# Side-chain changes in a nanobody against a Streptomyces major tail protein

Target, the major tail protein from Streptomyces: MATETHAFVDWTSRDSDQRATGAMDGRTVTVRGPLRETDLNEEYTGFGTSSFDPSLPTSDAIELKSKPENPEFTVDFGAEVHDAVFYLGSLGSILTLPVDTVATKLSGDQDFTVENNNVVVGVAKNATATAPSDSNGSVRISRPTPFRSITFNLKPNAAIEEDGVMLQIGG

Starting nanobody (both chains are numbered sequentially): EVQLVESGGGLVQPGGSLRLSCAASGGTRSYKYSGWFRQAPGKEREFVAAIRKYSRRTAYADSVKGRFTISADNSKNTAYLQMNSLKPEDTAVYYCAKQAFDPWGDWGQGTLVTVSS

Structure prediction before any mutation:
């Protein structure tokens, strides 16, 4: 990820299995909620594809643990923002934002969709010889008033025990 | 750096069984799938089996359905291929693979399975 010239979080540490910390525009950004142990430096080549506009650096992301019990995540942007962009890699899950939130699809696969303004939906793929990724895409997140933080819930869009979703955040 | 290491290959008589293991080490990549492929001398590499991590979703090549079973132990970051009722045509080098995005991106070095009298 090009650091200081791009509007993406630079994830600097995975503090625990429940918290990651990064930086954007001189602010500390944190994500709280269940995380997988994926190394921040590992590549997710899907970020470099046209499913993302702009395409992203293929590294420097965190992996969220999506579970049937629909765990909650909290993003703290370190300051009030008017909107934010979530870049979601291999979303085999349903991401539910607060009801007053509007998610606008900016880019993504045909099966990466937004429902009811606040629900981002991907498709959990079956095993096959080609082993396809789940849905890739990005959404702009807006609320009626500026906000410092946002919560969301995440559960698999299938009868599976867990899904891993790569997250990068921009402004 | 992630490394995939296969084990469990060897020489076995027709009708016998082997269990292959694939351990991942050296890093923590996000994988959606673990898979097994094989390559016999003079042939193209072919798909054998795949499993979606944290699920019971599996796929098998027609030639091995009912005889081979793929499984995973996510706590040990290890995938397995149980091969029963082995035939001479199953003779090949077996490769494990893992996938986070398309295409299959991480591969082991292979383990030889020889099925002969």

All structures and effects on binding here were computed rather than measured, and reflect how a prediction model judged the interface.

Trial 1. The first change was Tyr33 to Asn, in CDR1. The tyrosine lay against the target's Asn126, Ala127, Ala131 and Pro132 and hydrogen-bonded to that loop's backbone. The variant was predicted to bind far worse and was discarded. It could not be placed reliably on the target, perhaps because a small amide cannot replace the ring's broad surface.

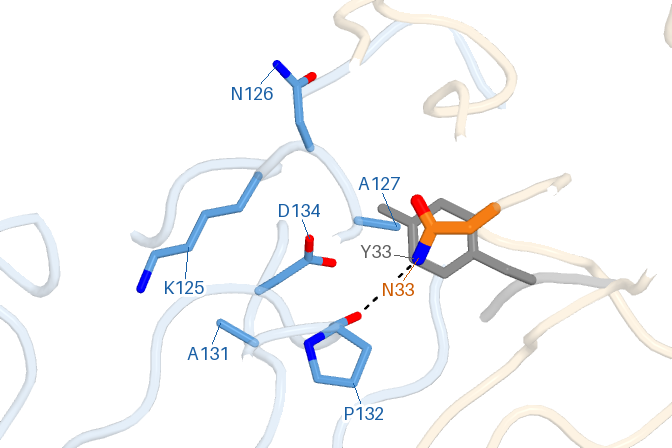
Tyr33 to Asn near target Asn126, Ala127 and Pro132, with the old side chain gray, the new one orange and the target blue. Dashes in these pictures mark polar contacts in a single prediction; the discussion ignores those that don't recur across predictions.

Trial 2. Three changes came together: Ser30 to Ala in CDR1, Arg57 to Ser in CDR2 and Ala100 to Phe in CDR3. On the target, Ser30 had hydrogen-bonded to Glu63, Arg57 had bonded to Ala124 and Asn126, and Ala100 had grazed Tyr44. Predicted affinity rose, and this became the parent sequence. Ala30 gave up its bond, Ser57 bonded to target Asn126 and the Ala127 backbone, and Phe100 settled against Tyr44. The added aromatic contact was a plausible cause, although no change was tested alone.

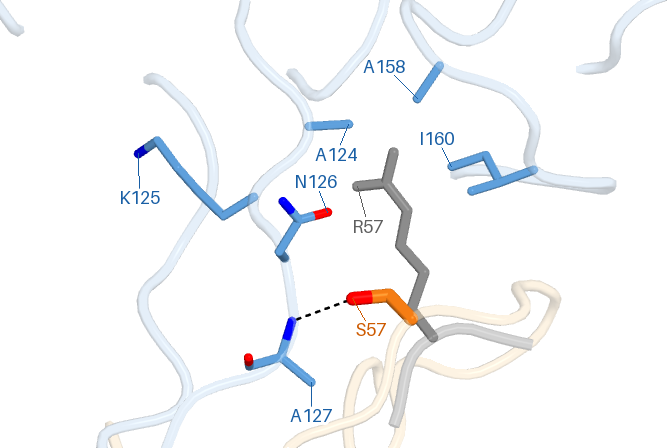
Arg57 to Ser beside target Ala124, Asn126 and Ala127.

Trial 3. Ala30 went back to Ser, and CDR2's Arg52 to Ser. Ala30 had only brushed the target, whereas Arg52 formed salt bridges with its Asp134 and Asp163 and bonded to its Lys125 backbone. The pair ranked far lower and was dropped. Ser30 did not recover its original bond, and Ser52 made only faint contact. Leaving two acidic groups without their arginine was the likelier cost.

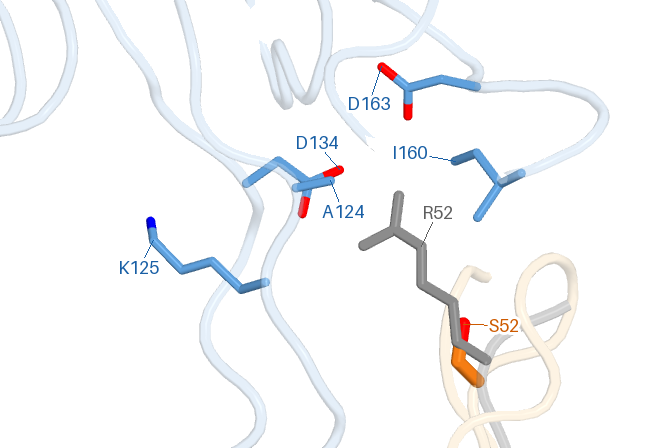
Arg52 to Ser near target Lys125, Asp134 and Asp163.

Trial 4. In CDR3, Pro103, which skimmed the target's Thr130, was changed to Val. This was predicted to be advantageous and was carried forward. Valine only lightly touched target Thr130 and Ala131, so contacts did not explain the gain. Removing proline's backbone constraint may have let the loop sit more comfortably.

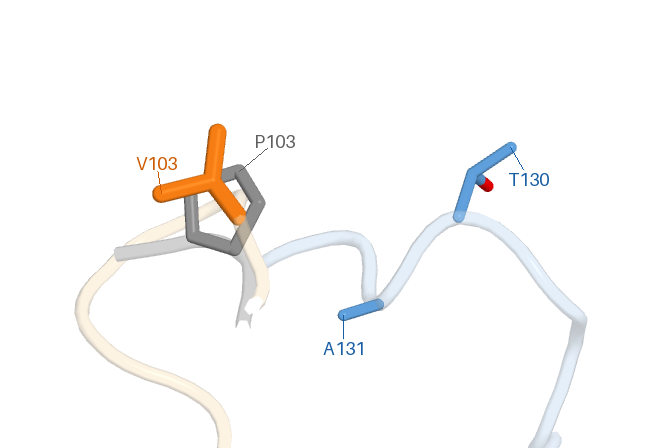
Pro103 to Val beside target Thr130 and Ala131.

Trial 5. The change was Gly105 to Thr, at a CDR3 position with no lasting target contact. Predicted affinity fell sharply, so glycine stayed. Threonine made no lasting contact either, and the binder's distant Thr28 slipped off target Glu37. The cause was unclear, but glycine can adopt backbone angles that a branched residue resists, and the loop may have needed them.

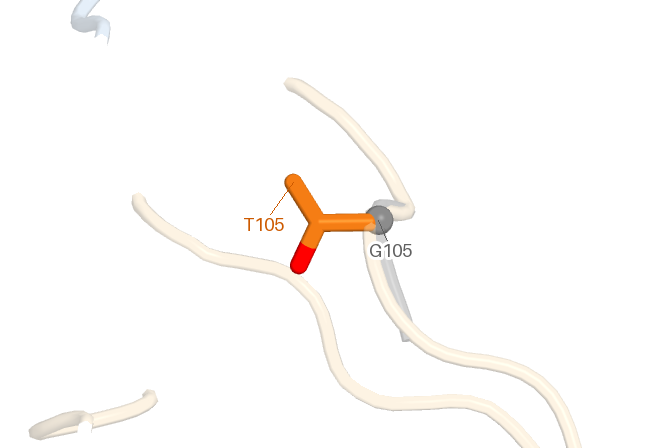
Gly105 to Thr, with the old binder laid onto the new pose and no target residue near enough to draw.

Trial 6. This trial combined Ala50 to Trp in CDR2 with Asp102 to Phe and Val103 to Tyr in CDR3. All three old residues lightly touched the target's stretch from Ala127 to Ser133. The combination was predicted to be severely damaging and was rejected. No dependable pose emerged. Three large rings may have crowded that loop, though the blame could not be divided.

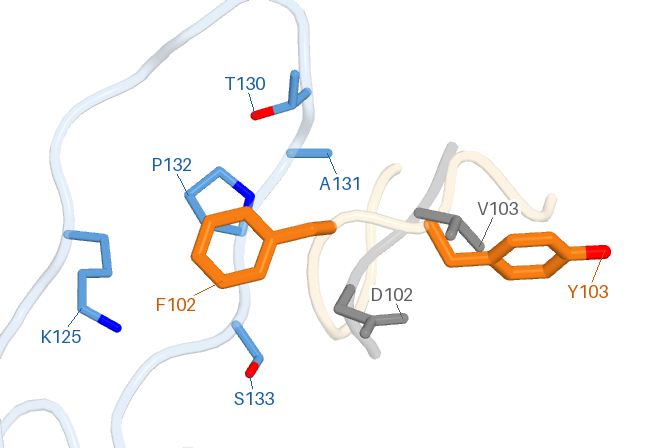
Asp102 to Phe and Val103 to Tyr, laid onto the earlier design's pose near target Thr130 to Ser133.

Trial 7. Ser55 to Gly, in CDR2, was paired with Gly105 to Thr. Ser55 had rested on the target's Ile160, while Gly105 had no regular partner. The variant ranked far below the parent sequence, which was retained. Gly55 made a backbone hydrogen bond to target Glu161, but the binder's Tyr54 lost its own bond to that residue. Since Thr105 alone had produced a large drop, this said little about Gly55.

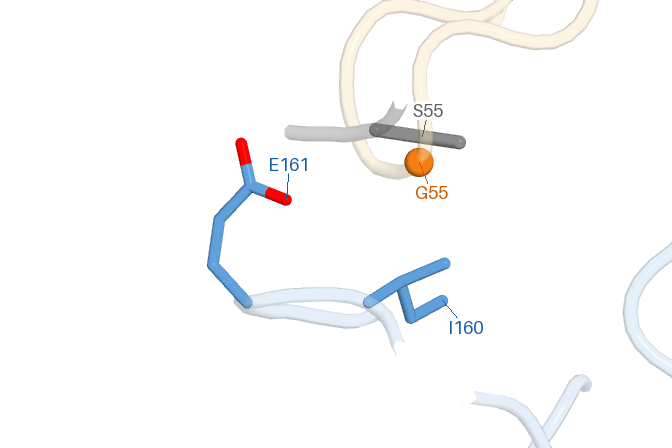
Ser55 to Gly beside target Ile160 and Glu161.

Trial 8. Ser55 to Gly was now paired with Gln99 to Gly in CDR3, replacing side chains that lay on the target's Ile160 and Ala131, respectively. The variant was predicted to bind better and became the parent sequence. Gly55 again bonded to Glu161, and Gly99 kept only slight contact with Ala131. Elsewhere, Tyr54 engaged target Arg36 and Ala30 met target Tyr44, while a few contacts with the target's Ala124 to Thr128 stretch disappeared. The smaller residues may have let the binder reseat, but neither could be credited separately.

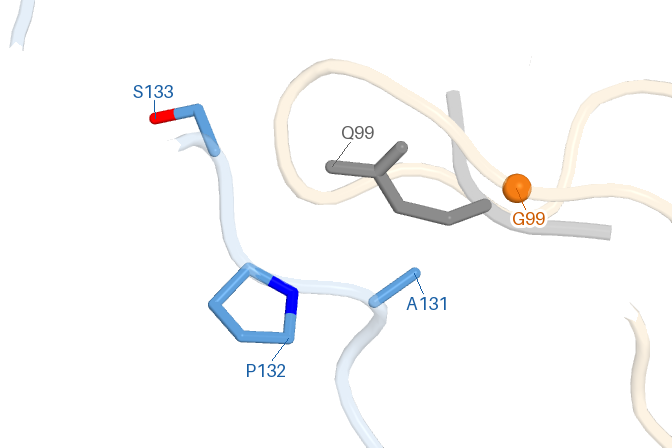
Gln99 to Gly near target Ala131, Pro132 and Ser133.

Trial 9. CDR3's Phe101 was changed to His. Its ring had nestled among the target's Tyr44, Gly46, Phe47, Gly89, Ser90, Ser133 and Asn136. Predicted affinity fell, and Phe101 was kept. Histidine stayed on Tyr44 and Ser90 but shifted toward target Gly164 and Met166, hydrogen-bonding to Glu63 and Ser90. These polar bonds apparently did not repay the loss of a well-enclosed hydrophobic ring.

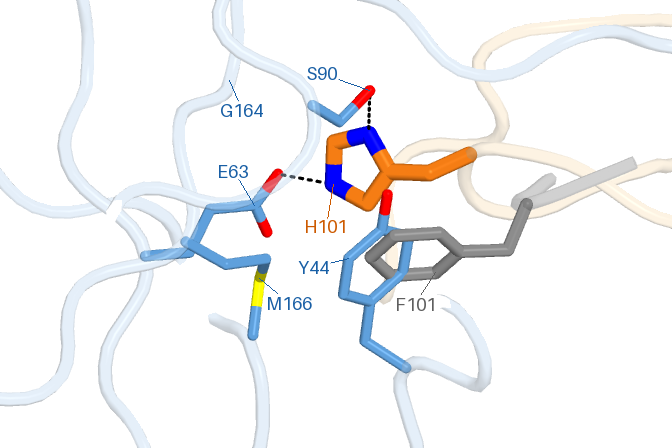
Phe101 to His near target Tyr44, Glu63 and Ser90, with the old binder laid onto the new pose.

Trial 10. Next came Ala30 to Leu. The alanine sat against the target's Tyr44 and bonded to it through its own backbone. The variant ranked lower and was set aside. Leucine reached target Thr38, Tyr44 and Met166, but that bond vanished, as did Phe100's contact with Met166 and Thr28's backbone bond to target Asp39. The extra bulk seemed to displace useful neighbours.

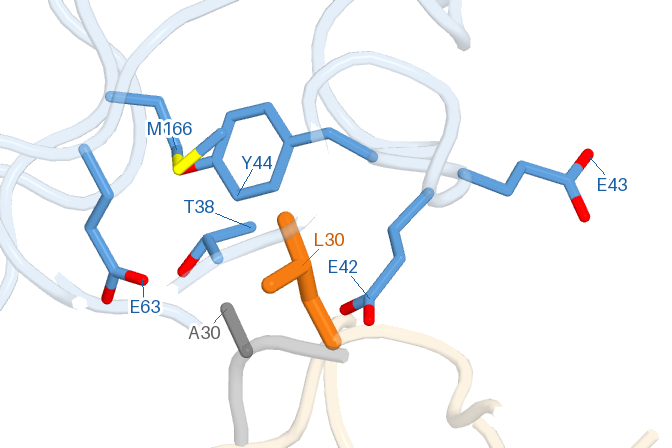
Ala30 to Leu among target Thr38, Tyr44 and Met166.

Trial 11. The changes were Tyr54 to Val and Asp102 to Gly. Tyr54 had lain along the target's Arg36, Glu161 and Glu162, hydrogen-bonding to Arg36 and Glu162. Asp102 had touched target Pro132 and bonded to the backbone on either side. The pair was predicted to bind much worse and was discarded. Valine retained only contact with Glu162, and glycine hardly met the target. Both sites lost hydrogen bonds, so either could have been responsible.

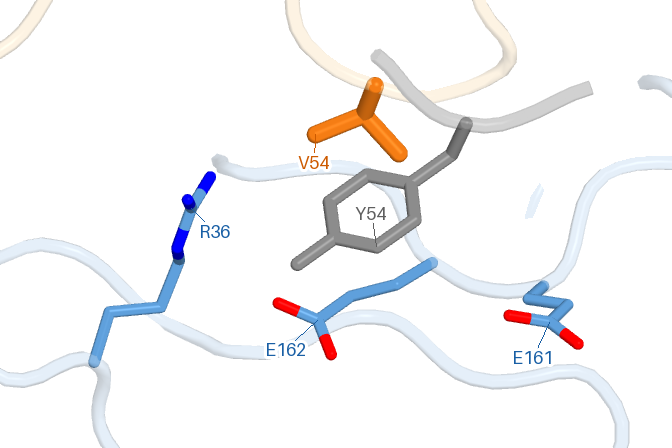
Tyr54 to Val beside target Arg36, Glu161 and Glu162.

Trial 12. Arg52, still bridging the target's Asp134 and Asp163 and bonding to its Lys125 backbone, was changed to Lys. This was predicted to be tolerated, with about the same rank, and the parent sequence remained. Lysine kept the Lys125 bond and the Asp134 salt bridge, though not the one to Asp163. A long, positively charged side chain seemed to matter more than arginine's particular shape.

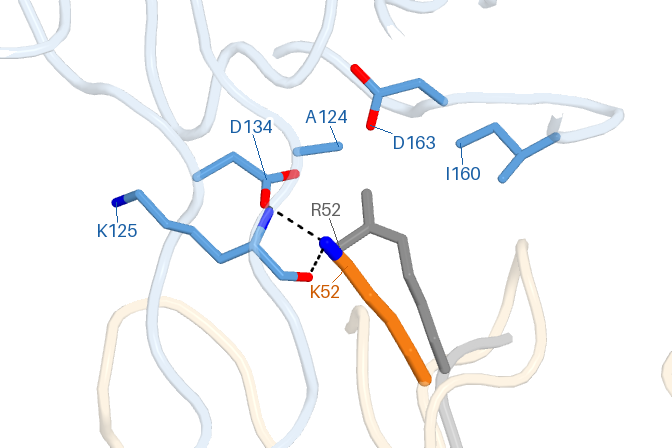
Arg52 to Lys near target Lys125, Asp134 and Asp163.

Trial 13. Thr28 to Leu, in CDR1, accompanied Ala30 to Gly and Arg52 to Ser. Thr28 had shared a backbone bond with target Asp39, Ala30 had met target Tyr44, and Arg52 had held the two aspartates. Predicted affinity fell steeply, and nothing was kept. Leu28 made only glancing contacts, Gly30 bonded to target Glu42 instead, and Ser52 had no lasting partner. As in trial 3, the missing charge was a suspect, but it was again not isolated.

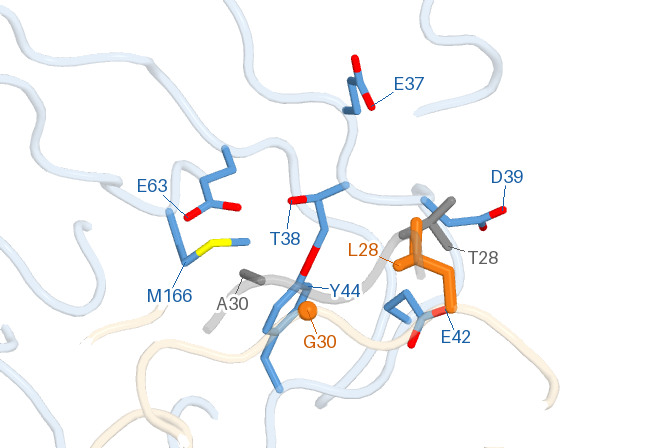
Ala30 to Gly and Thr28 to Leu near target Asp39, Glu42 and Tyr44.

Trial 14. This trial brought Tyr33 to Asp, Ala50 to Ser and Asp102 to Asn. Tyr33 and Asp102 had both gripped the target around Ala131 and Pro132, while Ala50 had brushed its Ala127 and Thr128. The variant ranked far lower and was rejected. Its position on the target was uncertain. Replacing a ring with a negative charge near target Asp134 looked the most disruptive, although the other changes may have contributed.

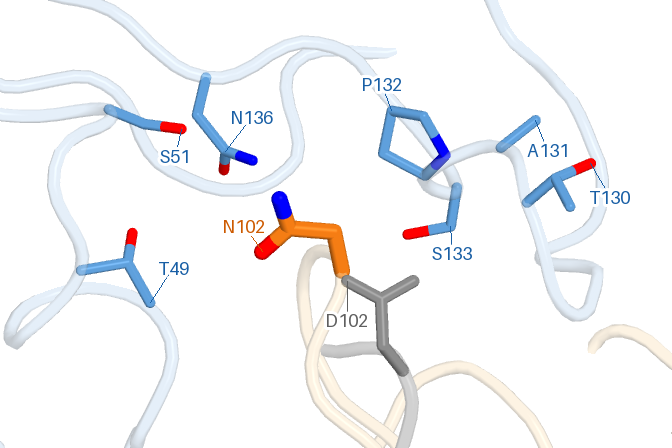
Asp102 to Asn beside target Ala131, Pro132 and Ser133.

Trial 15. Gly55 was changed to Leu and Val103 to Ala. Gly55 had bonded to target Glu161, and Val103 had grazed target Thr45, Thr130 and Ala131. Together they were predicted to be highly damaging, so neither was adopted. Leu55 leaned on target Ile160 without the Glu161 bond, Tyr54 lost target Arg36, and Ala103 remained peripheral. Bulk at position 55 may have disturbed CDR2, but a cost from Ala103 could not be excluded.

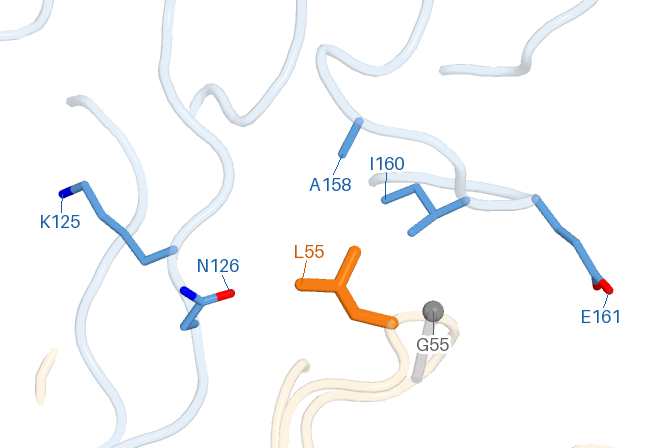
Gly55 to Leu beside target Ile160 and Glu161.

Trial 16. Tyr33 to Asn was tried on the current parent sequence, where the ring covered the target's Ala127, Ala131 and Pro132. The variant was predicted to bind worse, though less drastically than in trial 1, and was dropped. Asparagine kept the Ala131 contact and a bond to the Pro132 backbone but no longer lay against Ala127 or Pro132. This suggested that the ring's surface mattered beyond its hydrogen bond.

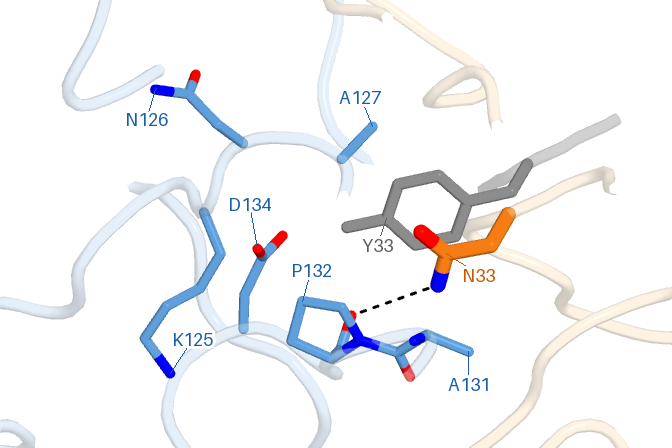
Tyr33 to Asn near target Ala127, Ala131 and Pro132.

Trial 17. The changes were Arg29 to Ser in CDR1, Tyr33 to Ile and Ser57 to Asp. Arg29 had formed a salt bridge with target Glu42, Tyr33 had covered the loop around Pro132, and Ser57 had met target Asn126 and Ala127. Predicted affinity dropped greatly, and the parent sequence stood. Ser29 bonded to target Arg36 and Thr38 instead, Ile33 lost Pro132, and Asp57 kept similar contacts. The lost salt bridge, the missing ring and a more negative binder facing an acidic surface were all possible causes.

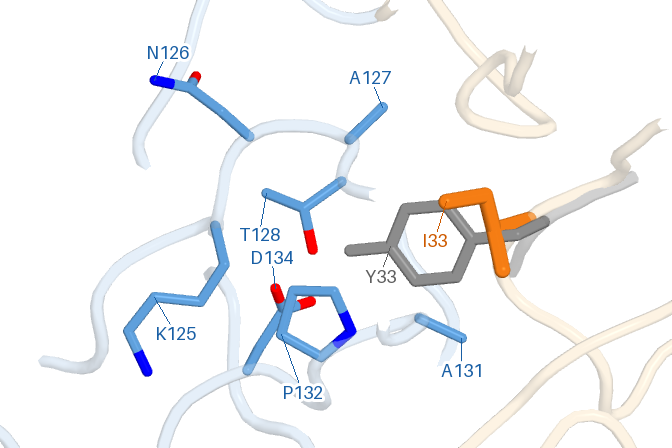
Tyr33 to Ile near target Ala127, Ala131 and Pro132.

The best design came from trial 8 and carried Ser30 to Ala, Ser55 to Gly, Arg57 to Ser, Gln99 to Gly, Ala100 to Phe and Pro103 to Val. It ranked far above the start, with a confidently predicted interface.

Final sequence: EVQLVESGGGLVQPGGSLRLSCAASGGTRAYKYSGWFRQAPGKEREFVAAIRKYGRSTAYADSVKGRFTISADNSKNTAYLQMNSLKPEDTAVYYCAKGFFDVWGDWGQGTLVTVSS

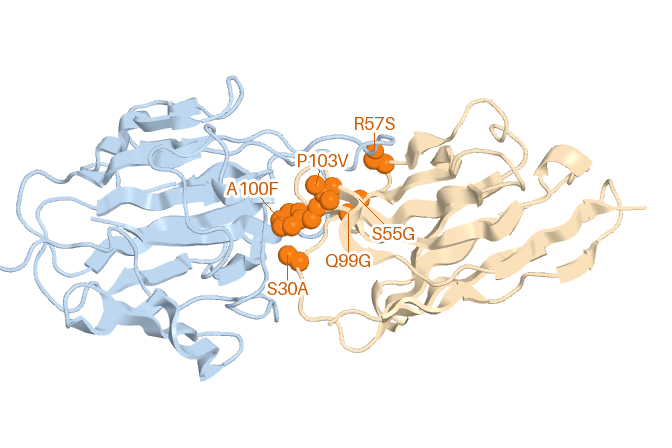
The final complex, with the target pale blue, the binder pale orange and side chains that differ from the start as orange spheres.

For this target, the predictions favored positive charge facing acidic residues: Arg or Lys at binder position 52 near target Asp134 and Asp163, with Arg29 facing Glu42. The binder's Lys32 also paired with both aspartates, though it was never varied. They favored aromatic rings at binder positions 33, against target Ala127, Ala131 and Pro132, and 100 and 101, against target Tyr44 and Ser90. The binder's Tyr54 and Asp102 supplied hydrogen bonds on either side. Single changes supported Tyr33, Phe101, Val103, Gly105 and Ala over Leu at position 30, while small residues at 55, 57 and 99 were supported only in combination.

The predictions argued against shrinking Tyr33, putting His at 101, enlarging Ala30 or placing Thr at 105. Less directly, they argued against removing the charge at 52, adding bulk at 55 or crowding the target's Ala127 to Ser133 loop with several new rings.